# Reviewing a minibinder for a Bendigovirus Ryr domain protein

The target is a ryanodine receptor Ryr domain-containing protein from an unclassified Bendigovirus, possibly just one domain of it: MTNPVPQFSVTEIAKIAHEANRALCWALGDDDAGPWEELGEDMQASVEHGVRVVQESEDHGPEELHRQWVMVREAQGWTYGKELDRNGKVHPNLVPYDELPREQQTKDRLFLSVVRSLSGMDVK

The starting design is a 69-residue minibinder: RELEELLEEFLRELLGLAGEREREAIKKFFKAVVEVFEESRIDEEILKKVVRRLYDKMRKILEDYLEGR

Backbone model:
Amino acid sequence: MTNPVPQFSVTEIAKIAHEANRALCWALGDDDAGPWEELGEDMQASVEHGVRVVQESEDHGPEELHRQWVMVREAQGWTYGKELDRNGKVHPNLVPYDELPREQQTKDRLFLSVVRSLSGMDVK
Amino acid sequence: RELEELLEEFLRELLGLAGEREREAIKKFFKAVVEVFEESRIDEEILKKVVRRLYDKMRKILEDYLEGR
């Protein structure tokens, strides 16, 4: 059986992208969010949404994808703060892309490349 | 080099699970992972363990996909 384009589902791609991010966290000595099965539905949906954004944004780089994430969070009432506070809707990554920690920029590039490769897109 | 040999072995093991297009996507996936990890200066022994772990997850997903077709 052959297809013109690979047909991994959004959920399959999200699972693989999440595992790649976990591996990077492990290699860098950082904490991760845990196995896909332990994320909870809200976080799983967030990863799946990220996959769809990449699939729909063929020419966008990690900077534009981050900007879109920020716009969604701000529309939902989130604001910047040094420490994550879900009750207060405060997130430390609500900053311009070039102000993100280098490590987070690397994680964003990994996510972009993984999703594009598994979606049959140009990885660049 | 051992990493490249490991990846070629993995791609061969997928012949019965994935068509040529899926294997090309998986090859690009591993190249992207390796590139990012090497740019982050992650040790090669750690990188080999990462590649094995990701391969095991990929194989599982492909097996489930074929059963769901």
């Amino acid at each position: 059986m052959t297809n013109p384009v690979p047909q991994f589902s959004v959920t399959e791609i999200a699972k693989i992208a999440h595992e790649a991010n976990r591996a990077l966290c492990w290699a860098l000595g950082d904490d991760d969010a845990g196995p896909w099965e332990e994320l909870g539905e809200d976080m799983q949906a967030s990863v799946e949404h990220g996959v769809r954004v990449v699939q729909e944004s063929e020419d966008h780089g990690p900077e534009e994808l981050h900007r879109q994430w920020v716009m969604v969070r701000e529309a939902q009432g989130w604001t910047y703060g040094k420490e994550l506070d879900r009750n207060g809707k405060v997130h430390p990554n609500l900053v311009p892309y070039d102000e993100l920690p280098r490590e987070q920029q690397t994680k964003d590039r990994l996510f972009l490349s993984v999703v594009r490769s598994l979606s049959g897109m140009d990885v660049k | 080099r051992e990493l490249e040999e490991l990846l070629e072995e993995f791609l061969r093991e997928l012949l019965g699970l994935a068509g040529e297009r899926e294997r090309e996507a998986i090859k690009k996936f591993f190249k992207a992972v390796v590139e990012v990890f090497e740019e982050s200066r992650i040790d090669e022994e750690i990188l080999k363990k990462v590649v094995r772990r990701l391969y095991d997850k990929m194989r599982k997903i492909l097996e489930d996909y074929l059963e769901g077709r």

The site on the target spans a loop around Phe8, a helical stretch from Glu12 to Ala27, and another from Thr106 to Leu118. The binder faces it with its second and third helices. All structures and binding effects here are model predictions, and experiments might show something different. Each variant is made from the best design so far, called the baseline, and compared with it.

## 1. V36Y

Binder Val36, in helix 2, rests against target Leu110. With V36Y, the binder is predicted to bind far less readily, and the baseline stays. The variant cannot be placed reliably, so there are no new contacts to read. Tyrosine's polar hydroxyl may be a poor match for the greasy surface around Leu110.

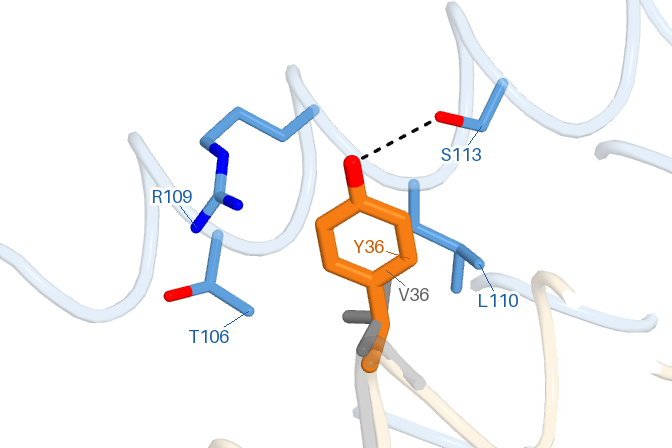
V36Y near target Thr106, Arg109, Leu110 and Ser113, with the old side chain gray, the new one orange and target residues blue. In every panel, a dashed line is a polar contact in that particular model; the discussion ignores those that don't recur across predictions.

## 2. A25L, S40L and I46T

In binder helix 2, Ala25 touches target Pro6 and Leu118, while Ser40 only grazes Thr106. Ile46, in helix 3, lies against target Trp26 and Ala27. The model gives improved binding, and all three mutations enter the baseline.

Leu25 reaches target Gln7, Phe8 and Leu118, Leu40 settles against Thr106, and Thr46 keeps isoleucine's partners. Binder Leu62 loses target Phe8. The leucines plausibly bury more nonpolar surface, though no single mutation can take the credit.

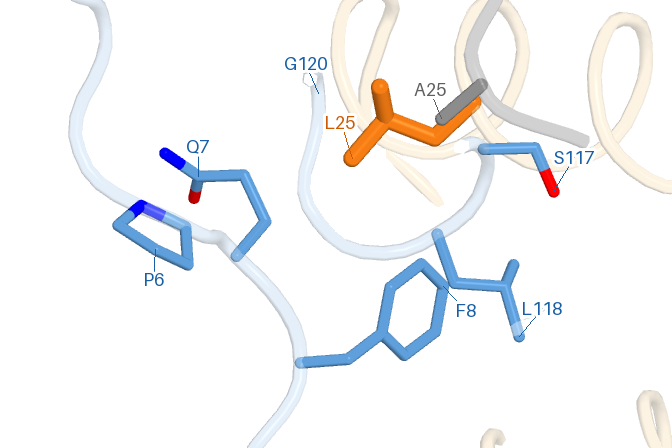
A25L among target Pro6, Gln7, Phe8, Ser117, Leu118 and Gly120.

## 3. F29M, V36F and K57R

Binder Phe29 sits against target Ile16, Val114 and Leu118, and Val36 against Leu110. Binder Lys57 touches target Glu19 and forms a salt bridge with Glu37. Predicted affinity sinks far below the baseline, and the set is dropped.

Met29 gives up Ile16 for Ser117, and Phe36 spans Thr106, Arg109 and Leu110. Arg57 moves its salt bridge to Glu19, coming near the target's positive Arg22. Looser hydrophobic packing or charge repulsion could be responsible, but the three effects cannot be separated.

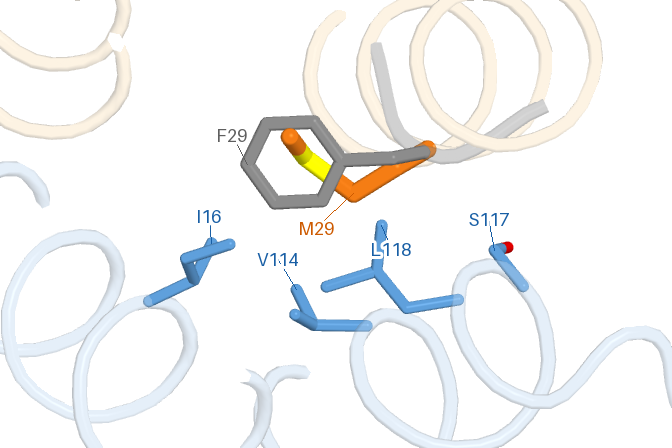
F29M beside target Ile16, Val114, Ser117 and Leu118.

## 4. K60R

Binder Lys60, in helix 3, makes no lasting contact with the target. Computed binding for K60R is on par with the baseline, which is retained. Arg60 also stays clear of the target, so this exchange of positive side chains probably has little to act on.

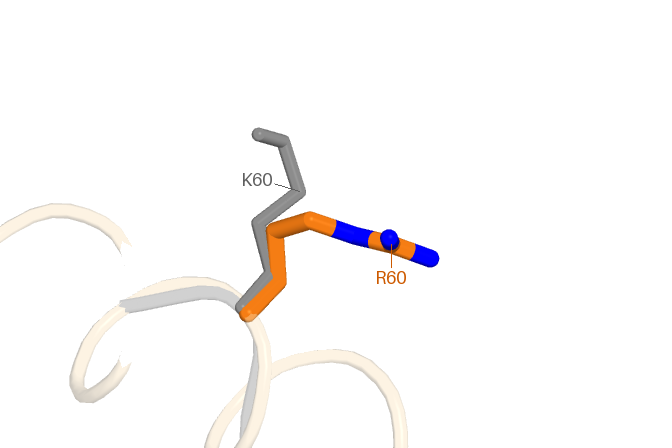
K60R, with no target residue close enough to draw.

## 5. L40F

Binder Leu40 leans on target Thr106. Carrying L40F, the binder is expected to bind less readily, so leucine stays. The ring reaches target Leu28 and Glu103 as well as Thr106, while binder Leu62 replaces Met58 against target Phe8. The added bulk may shift how the binder sits, offsetting the wider contact.

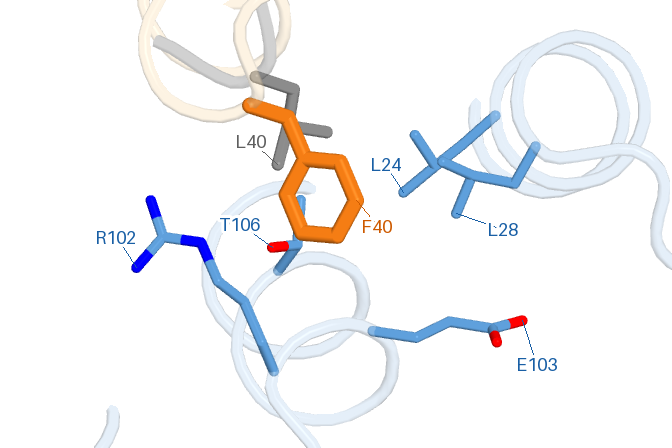
L40F near target Leu24, Leu28, Arg102, Glu103 and Thr106.

## 6. I26M

Binder Ile26, in helix 2, meets target Phe8. The prediction for I26M is impaired binding, and the mutation is discarded. Met26 still touches Phe8, but binder Met58 no longer does. Compact, branched isoleucine may organize the packing around this ring better than flexible methionine.

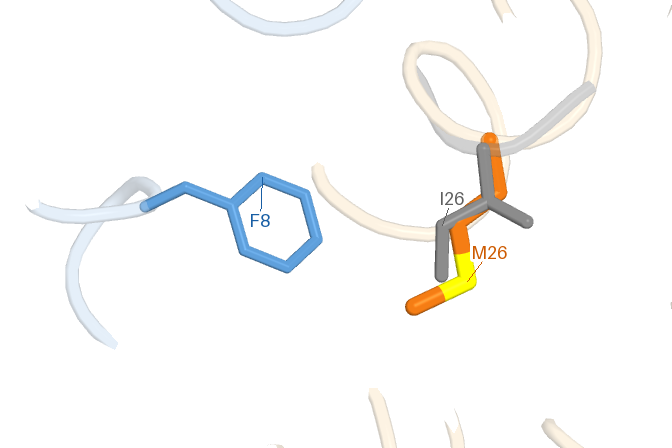
I26M next to target Phe8.

## 7. L6V, R21G and I61V

Binder Leu6, in helix 1, does not engage the target. Arg21 touches target Gln7, and Ile61 lies against Glu12 and Ile16. Modelled affinity stays about level, and the baseline is unchanged.

Val6 and Gly21 make no persistent target contact, while Val61 keeps isoleucine's partners. Binder Arg53, Lys57 and Leu62 pick up target Ala23, Lys15 and Phe8, respectively. The Arg21 contact seems dispensable, although these gains could mask a cost.

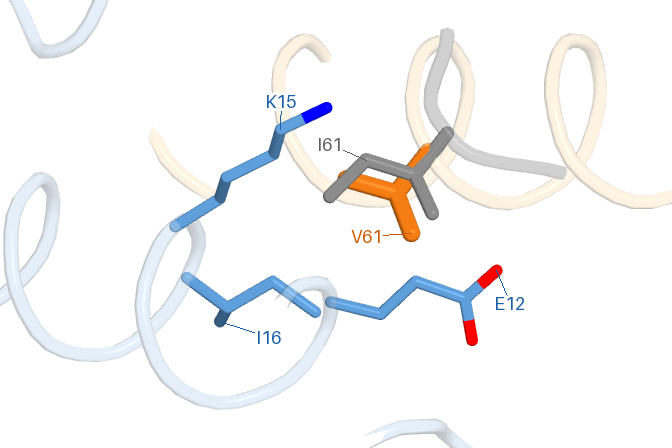
I61V beside target Glu12, Lys15 and Ile16.

## 8. R53L

Binder Arg53, in helix 3, sits near target Arg22, which is also positive. Predicted binding for R53L roughly matches the baseline, so arginine remains. Leu53 has no stable target partner, and binder Met58 gains target Leu118. Removing the apparent repulsion brings no clear benefit, perhaps because arginine can also interact favorably with nearby target Glu19.

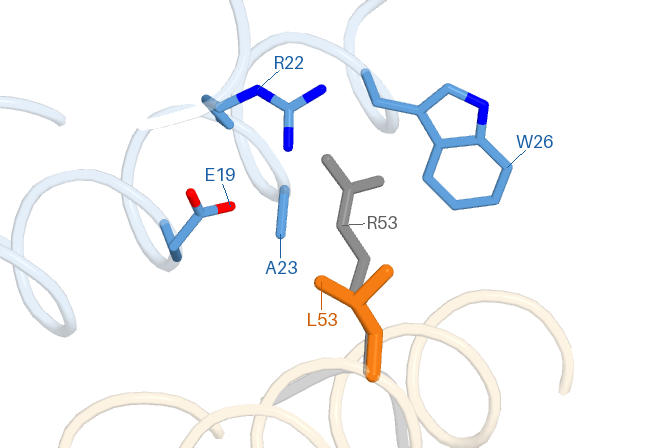
R53L near target Glu19, Arg22, Ala23 and Trp26.

## 9. V36K, L40V and I61R

Binder Val36 touches target Leu110, Leu40 touches Thr106, and Ile61 touches Glu12 and Ile16. With these mutations, the binder is predicted to bind much less readily, and none is kept. The model finds no trustworthy arrangement of the complex. Placing charges against Leu110 and Ile16 could be costly, as could shortening residue 40, but the cause is unresolved.

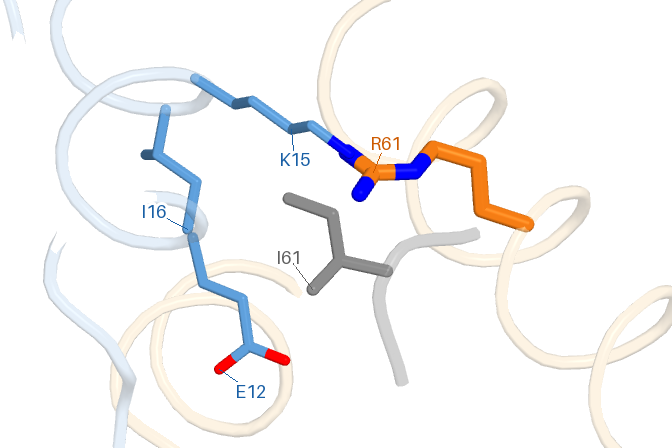
I61R laid onto the baseline's pose, near target Glu12, Lys15 and Ile16.

## 10. F29W

Binder Phe29 occupies the hydrophobic patch formed by target Ile16, Val114 and Leu118. The model reports impaired binding for F29W, so phenylalanine stays. Trp29 keeps the same partners, but binder Ala32 loses target Ser113 and Leu54 loses Glu19, while Leu40 gains Leu24. The larger ring may nudge the binder's helices out of their preferred fit.

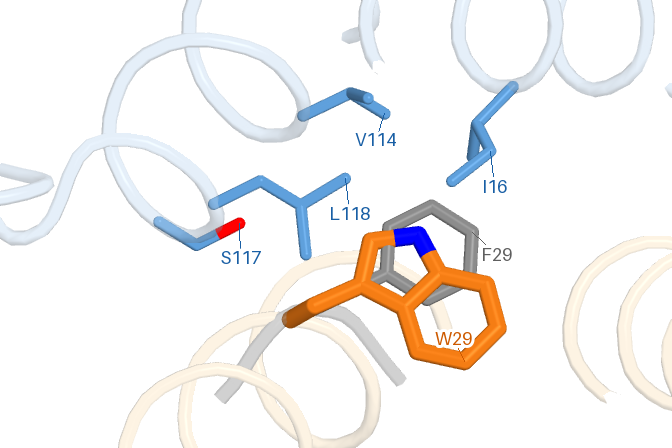
F29W among target Ile16, Val114, Ser117 and Leu118.

## 11. Y65K

Binder Tyr65, late in helix 3, only brushes target Glu12. Computed affinity for Y65K rises above the baseline, and the mutation is carried forward.

Lys65 lies along Glu12, forms a salt bridge with it, and donates a hydrogen bond to the backbone of target Gln7. Binder Arg53 also gains target Arg22 and Ala23, and Lys57 gains Ile16. A flexible, positive side chain likely suits this spot because it can satisfy both an acid and a backbone carbonyl.

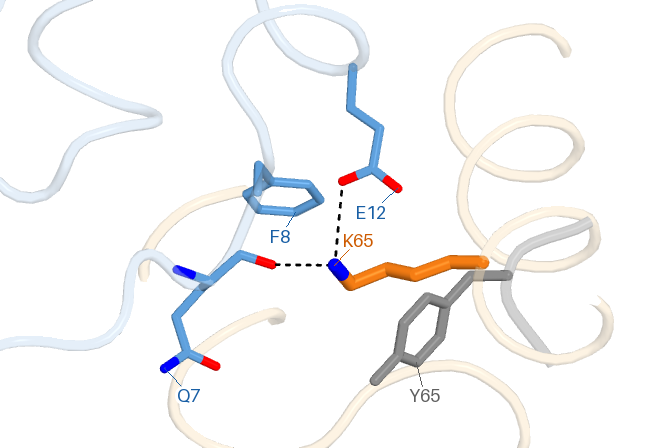
Y65K beside target Gln7, Phe8 and Glu12.

## 12. V36F

Binder Val36 still touches just Leu110 on the target. Binding of the V36F variant is predicted to be stronger, and it becomes the baseline.

Phe36 covers target Thr106, Arg109 and Leu110. That broader contact apparently outweighs the loss of binder Glu39's salt bridge to Arg109, Ala32's contact with Ser113 and Phe37's with Ala23. The result points to the hydroxyl, more than ring size, as the problem in variant 1, and to the companion mutations in variant 3, though both had earlier baselines.

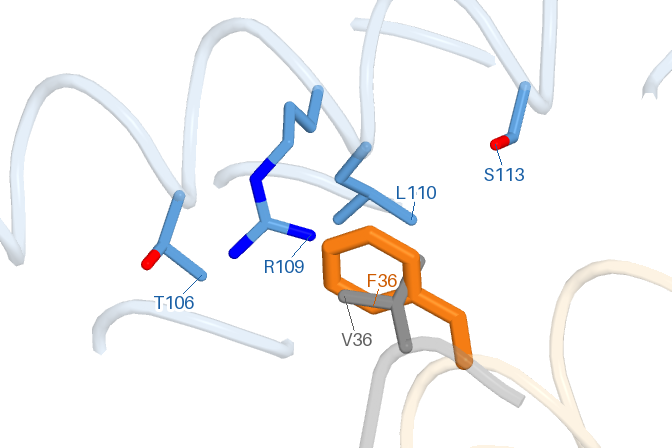
V36F against target Thr106, Arg109, Leu110 and Ser113.

## 13. K65R

Binder Lys65 lies along target Glu12, pairs with its charge and hydrogen-bonds to the Gln7 backbone. With K65R, the binder is expected to bind about as before, so lysine is retained. Arg65 preserves both polar interactions, though it no longer nestles against Glu12, and binder Leu62 loses target Phe8. The shared positive group seems to be what matters.

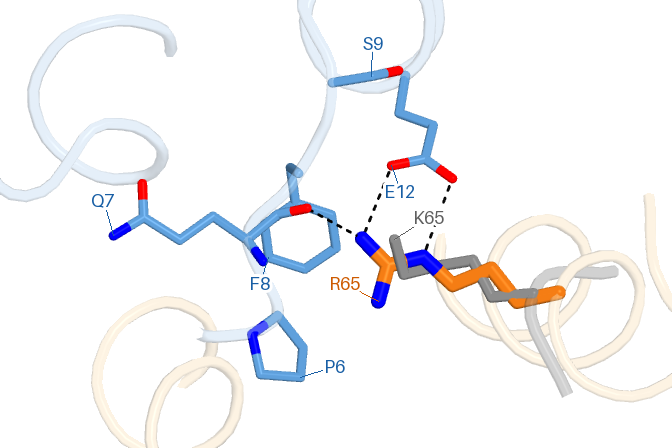
K65R near target Pro6, Gln7, Phe8, Ser9 and Glu12.

## 14. F37Y

Binder Phe37, in helix 2, contacts target Leu24 and Leu110. F37Y gives impaired binding in the model and is set aside. Tyr37 keeps Leu24 and hydrogen-bonds to its backbone, but loses Leu110. The new bond probably fails to repay the cost of burying a hydroxyl and giving up that hydrophobic contact.

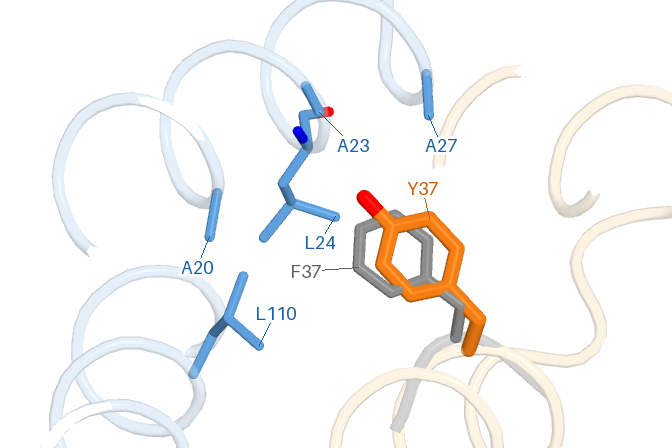
F37Y among target Ala20, Ala23, Leu24, Ala27 and Leu110.

## 15. L54N

Binder Leu54, in helix 3, rests on target Glu19 and Ala20. Predicted affinity for L54N falls below the baseline, so leucine stays. Asn54 keeps only Ala20, although binder Glu22 gains target Gln7 and Phe37 regains Ala23. A polar amide likely covers this surface less well, and asparagine is also less favorable in a helix.

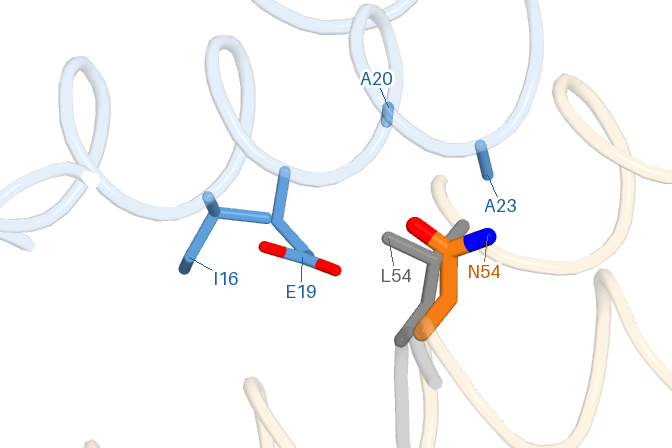
L54N beside target Ile16, Glu19, Ala20 and Ala23.

## 16. E35D, F36Y and L62K

Binder Glu35 has no regular target partner, Phe36 covers target Thr106, Arg109 and Leu110, and Leu62 touches Phe8. Computed binding is far weaker than the baseline's, and all three mutations are dropped.

Asp35 remains unengaged, Tyr36 keeps the ring's partners and adds a hydrogen bond to the Thr106 backbone, and Lys62 leaves Phe8. Binder Lys65 also lies less closely against target Glu12. The result echoes the earlier tyrosine at 36, but the other mutations may share the blame.

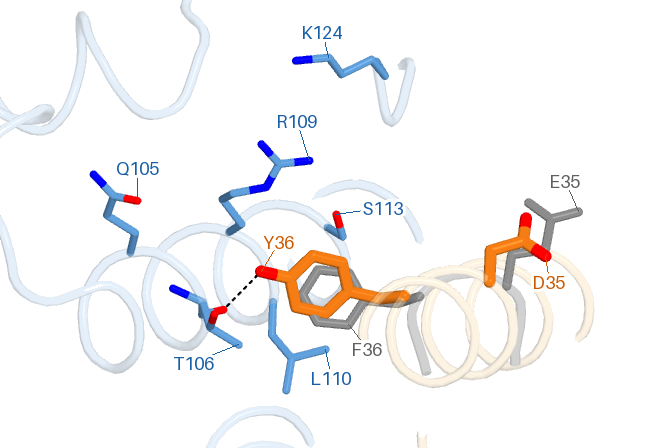
F36Y and E35D near target Gln105, Thr106, Arg109, Leu110, Ser113 and Lys124.

## 17. K31R

Binder Lys31, in helix 2, has no consistent contact with the target. With K31R, the binder is predicted to bind much as before, and the baseline stands. Arg31 finds no partner either, which suggests that this conservative swap lies outside the working interface.

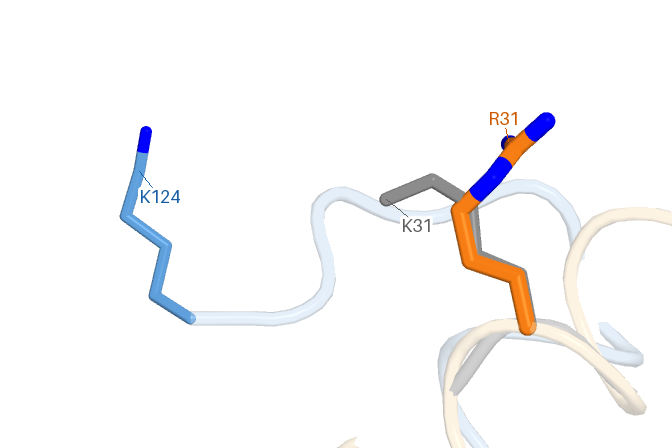
K31R with target Lys124.

## 18. R21F, I26W and V50M

Binder Arg21 now touches target Val5, Ile26 meets Phe8, and Val50 sits against Ala23 and Trp26. The model predicts severely impaired binding, so the set is discarded. No dependable binding geometry emerges. Larger side chains at 26 and 50 may crowd the interface, but no contacts are available to confirm this or single out a mutation.

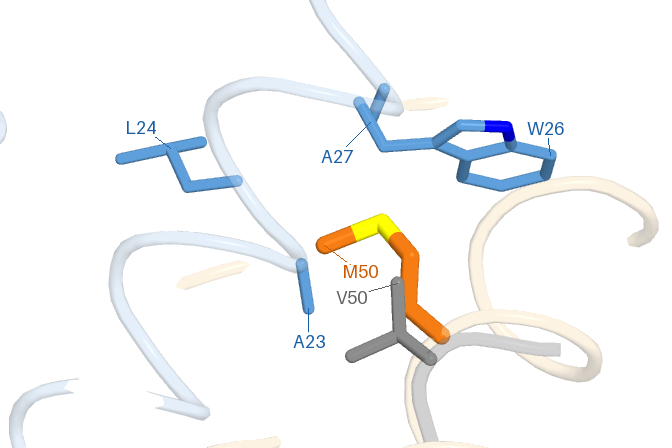
V50M near target Ala23, Leu24, Trp26 and Ala27.

## 19. I26L, F36Q and R53Q

Binder Ile26 touches target Phe8, and Phe36 spans Thr106, Arg109 and Leu110. In this baseline, Arg53 forms a salt bridge with target Glu19 and touches Ala23, still close to Arg22. Expected affinity drops below the baseline, which is kept.

Leu26 retains Phe8, Gln36 loses Thr106, and Gln53 disengages. Binder Phe37 also loses target Leu110, and Lys57 loses Lys15 and its salt bridge to target Glu37. Removing the ring at 36 is a plausible cause, though it is not isolated here.

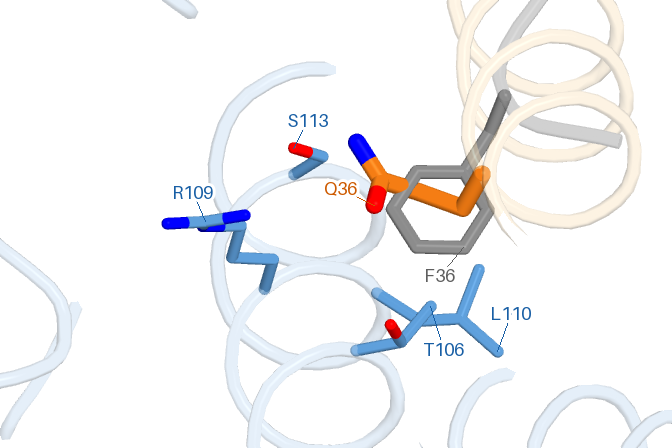
F36Q beside target Thr106, Arg109, Leu110 and Ser113.

## The final design

The best design overall is variant 12: RELEELLEEFLRELLGLAGERERELIKKFFKAVVEFFEELRIDEETLKKVVRRLYDKMRKILEDKLEGR

It carries A25L, V36F, S40L, I46T and Y65K. Its interface is modelled with confidence, and it is predicted to bind far better than the starting design.

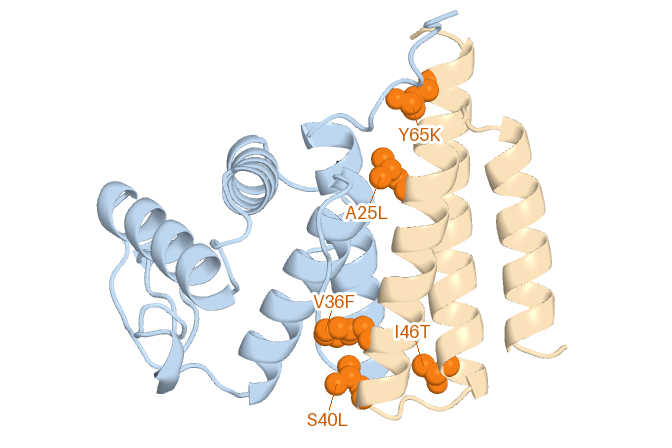
The whole final complex, with the target pale blue, the binder pale orange and side chains that differ from the start as orange spheres.

## What this target wants

The predictions favor a closely fitted hydrophobic face. On binder helix 2, that means Phe29 against target Ile16, Val114 and Leu118, Phe36 across Thr106, Arg109 and Leu110, and Phe37 against Leu24 and Leu110. Leucine is preferred to phenylalanine at binder position 40, and to asparagine at 54.

Binder Leu25, Ile26, Met58, Ile61 and Leu62 surround target Phe8 with nonpolar side chains, while Thr46 and Val50 meet target Trp26. Most of these were never varied alone, so their individual contributions are uncertain.

The clearest polar preference is lysine or arginine at binder position 65, reaching target Glu12 and the Gln7 backbone. Binder positions 31 and 60 accept either residue, and 53 tolerates leucine.

The predictions argue against tyrosine at binder positions 36 and 37, tryptophan at 29 and methionine at 26. Charges at 36, 61 and 62 also look risky, though they appeared only in combinations. Above all, the models favor nonpolar side chains sized to their site, and an extra contact or hydrogen bond does not by itself make a better design.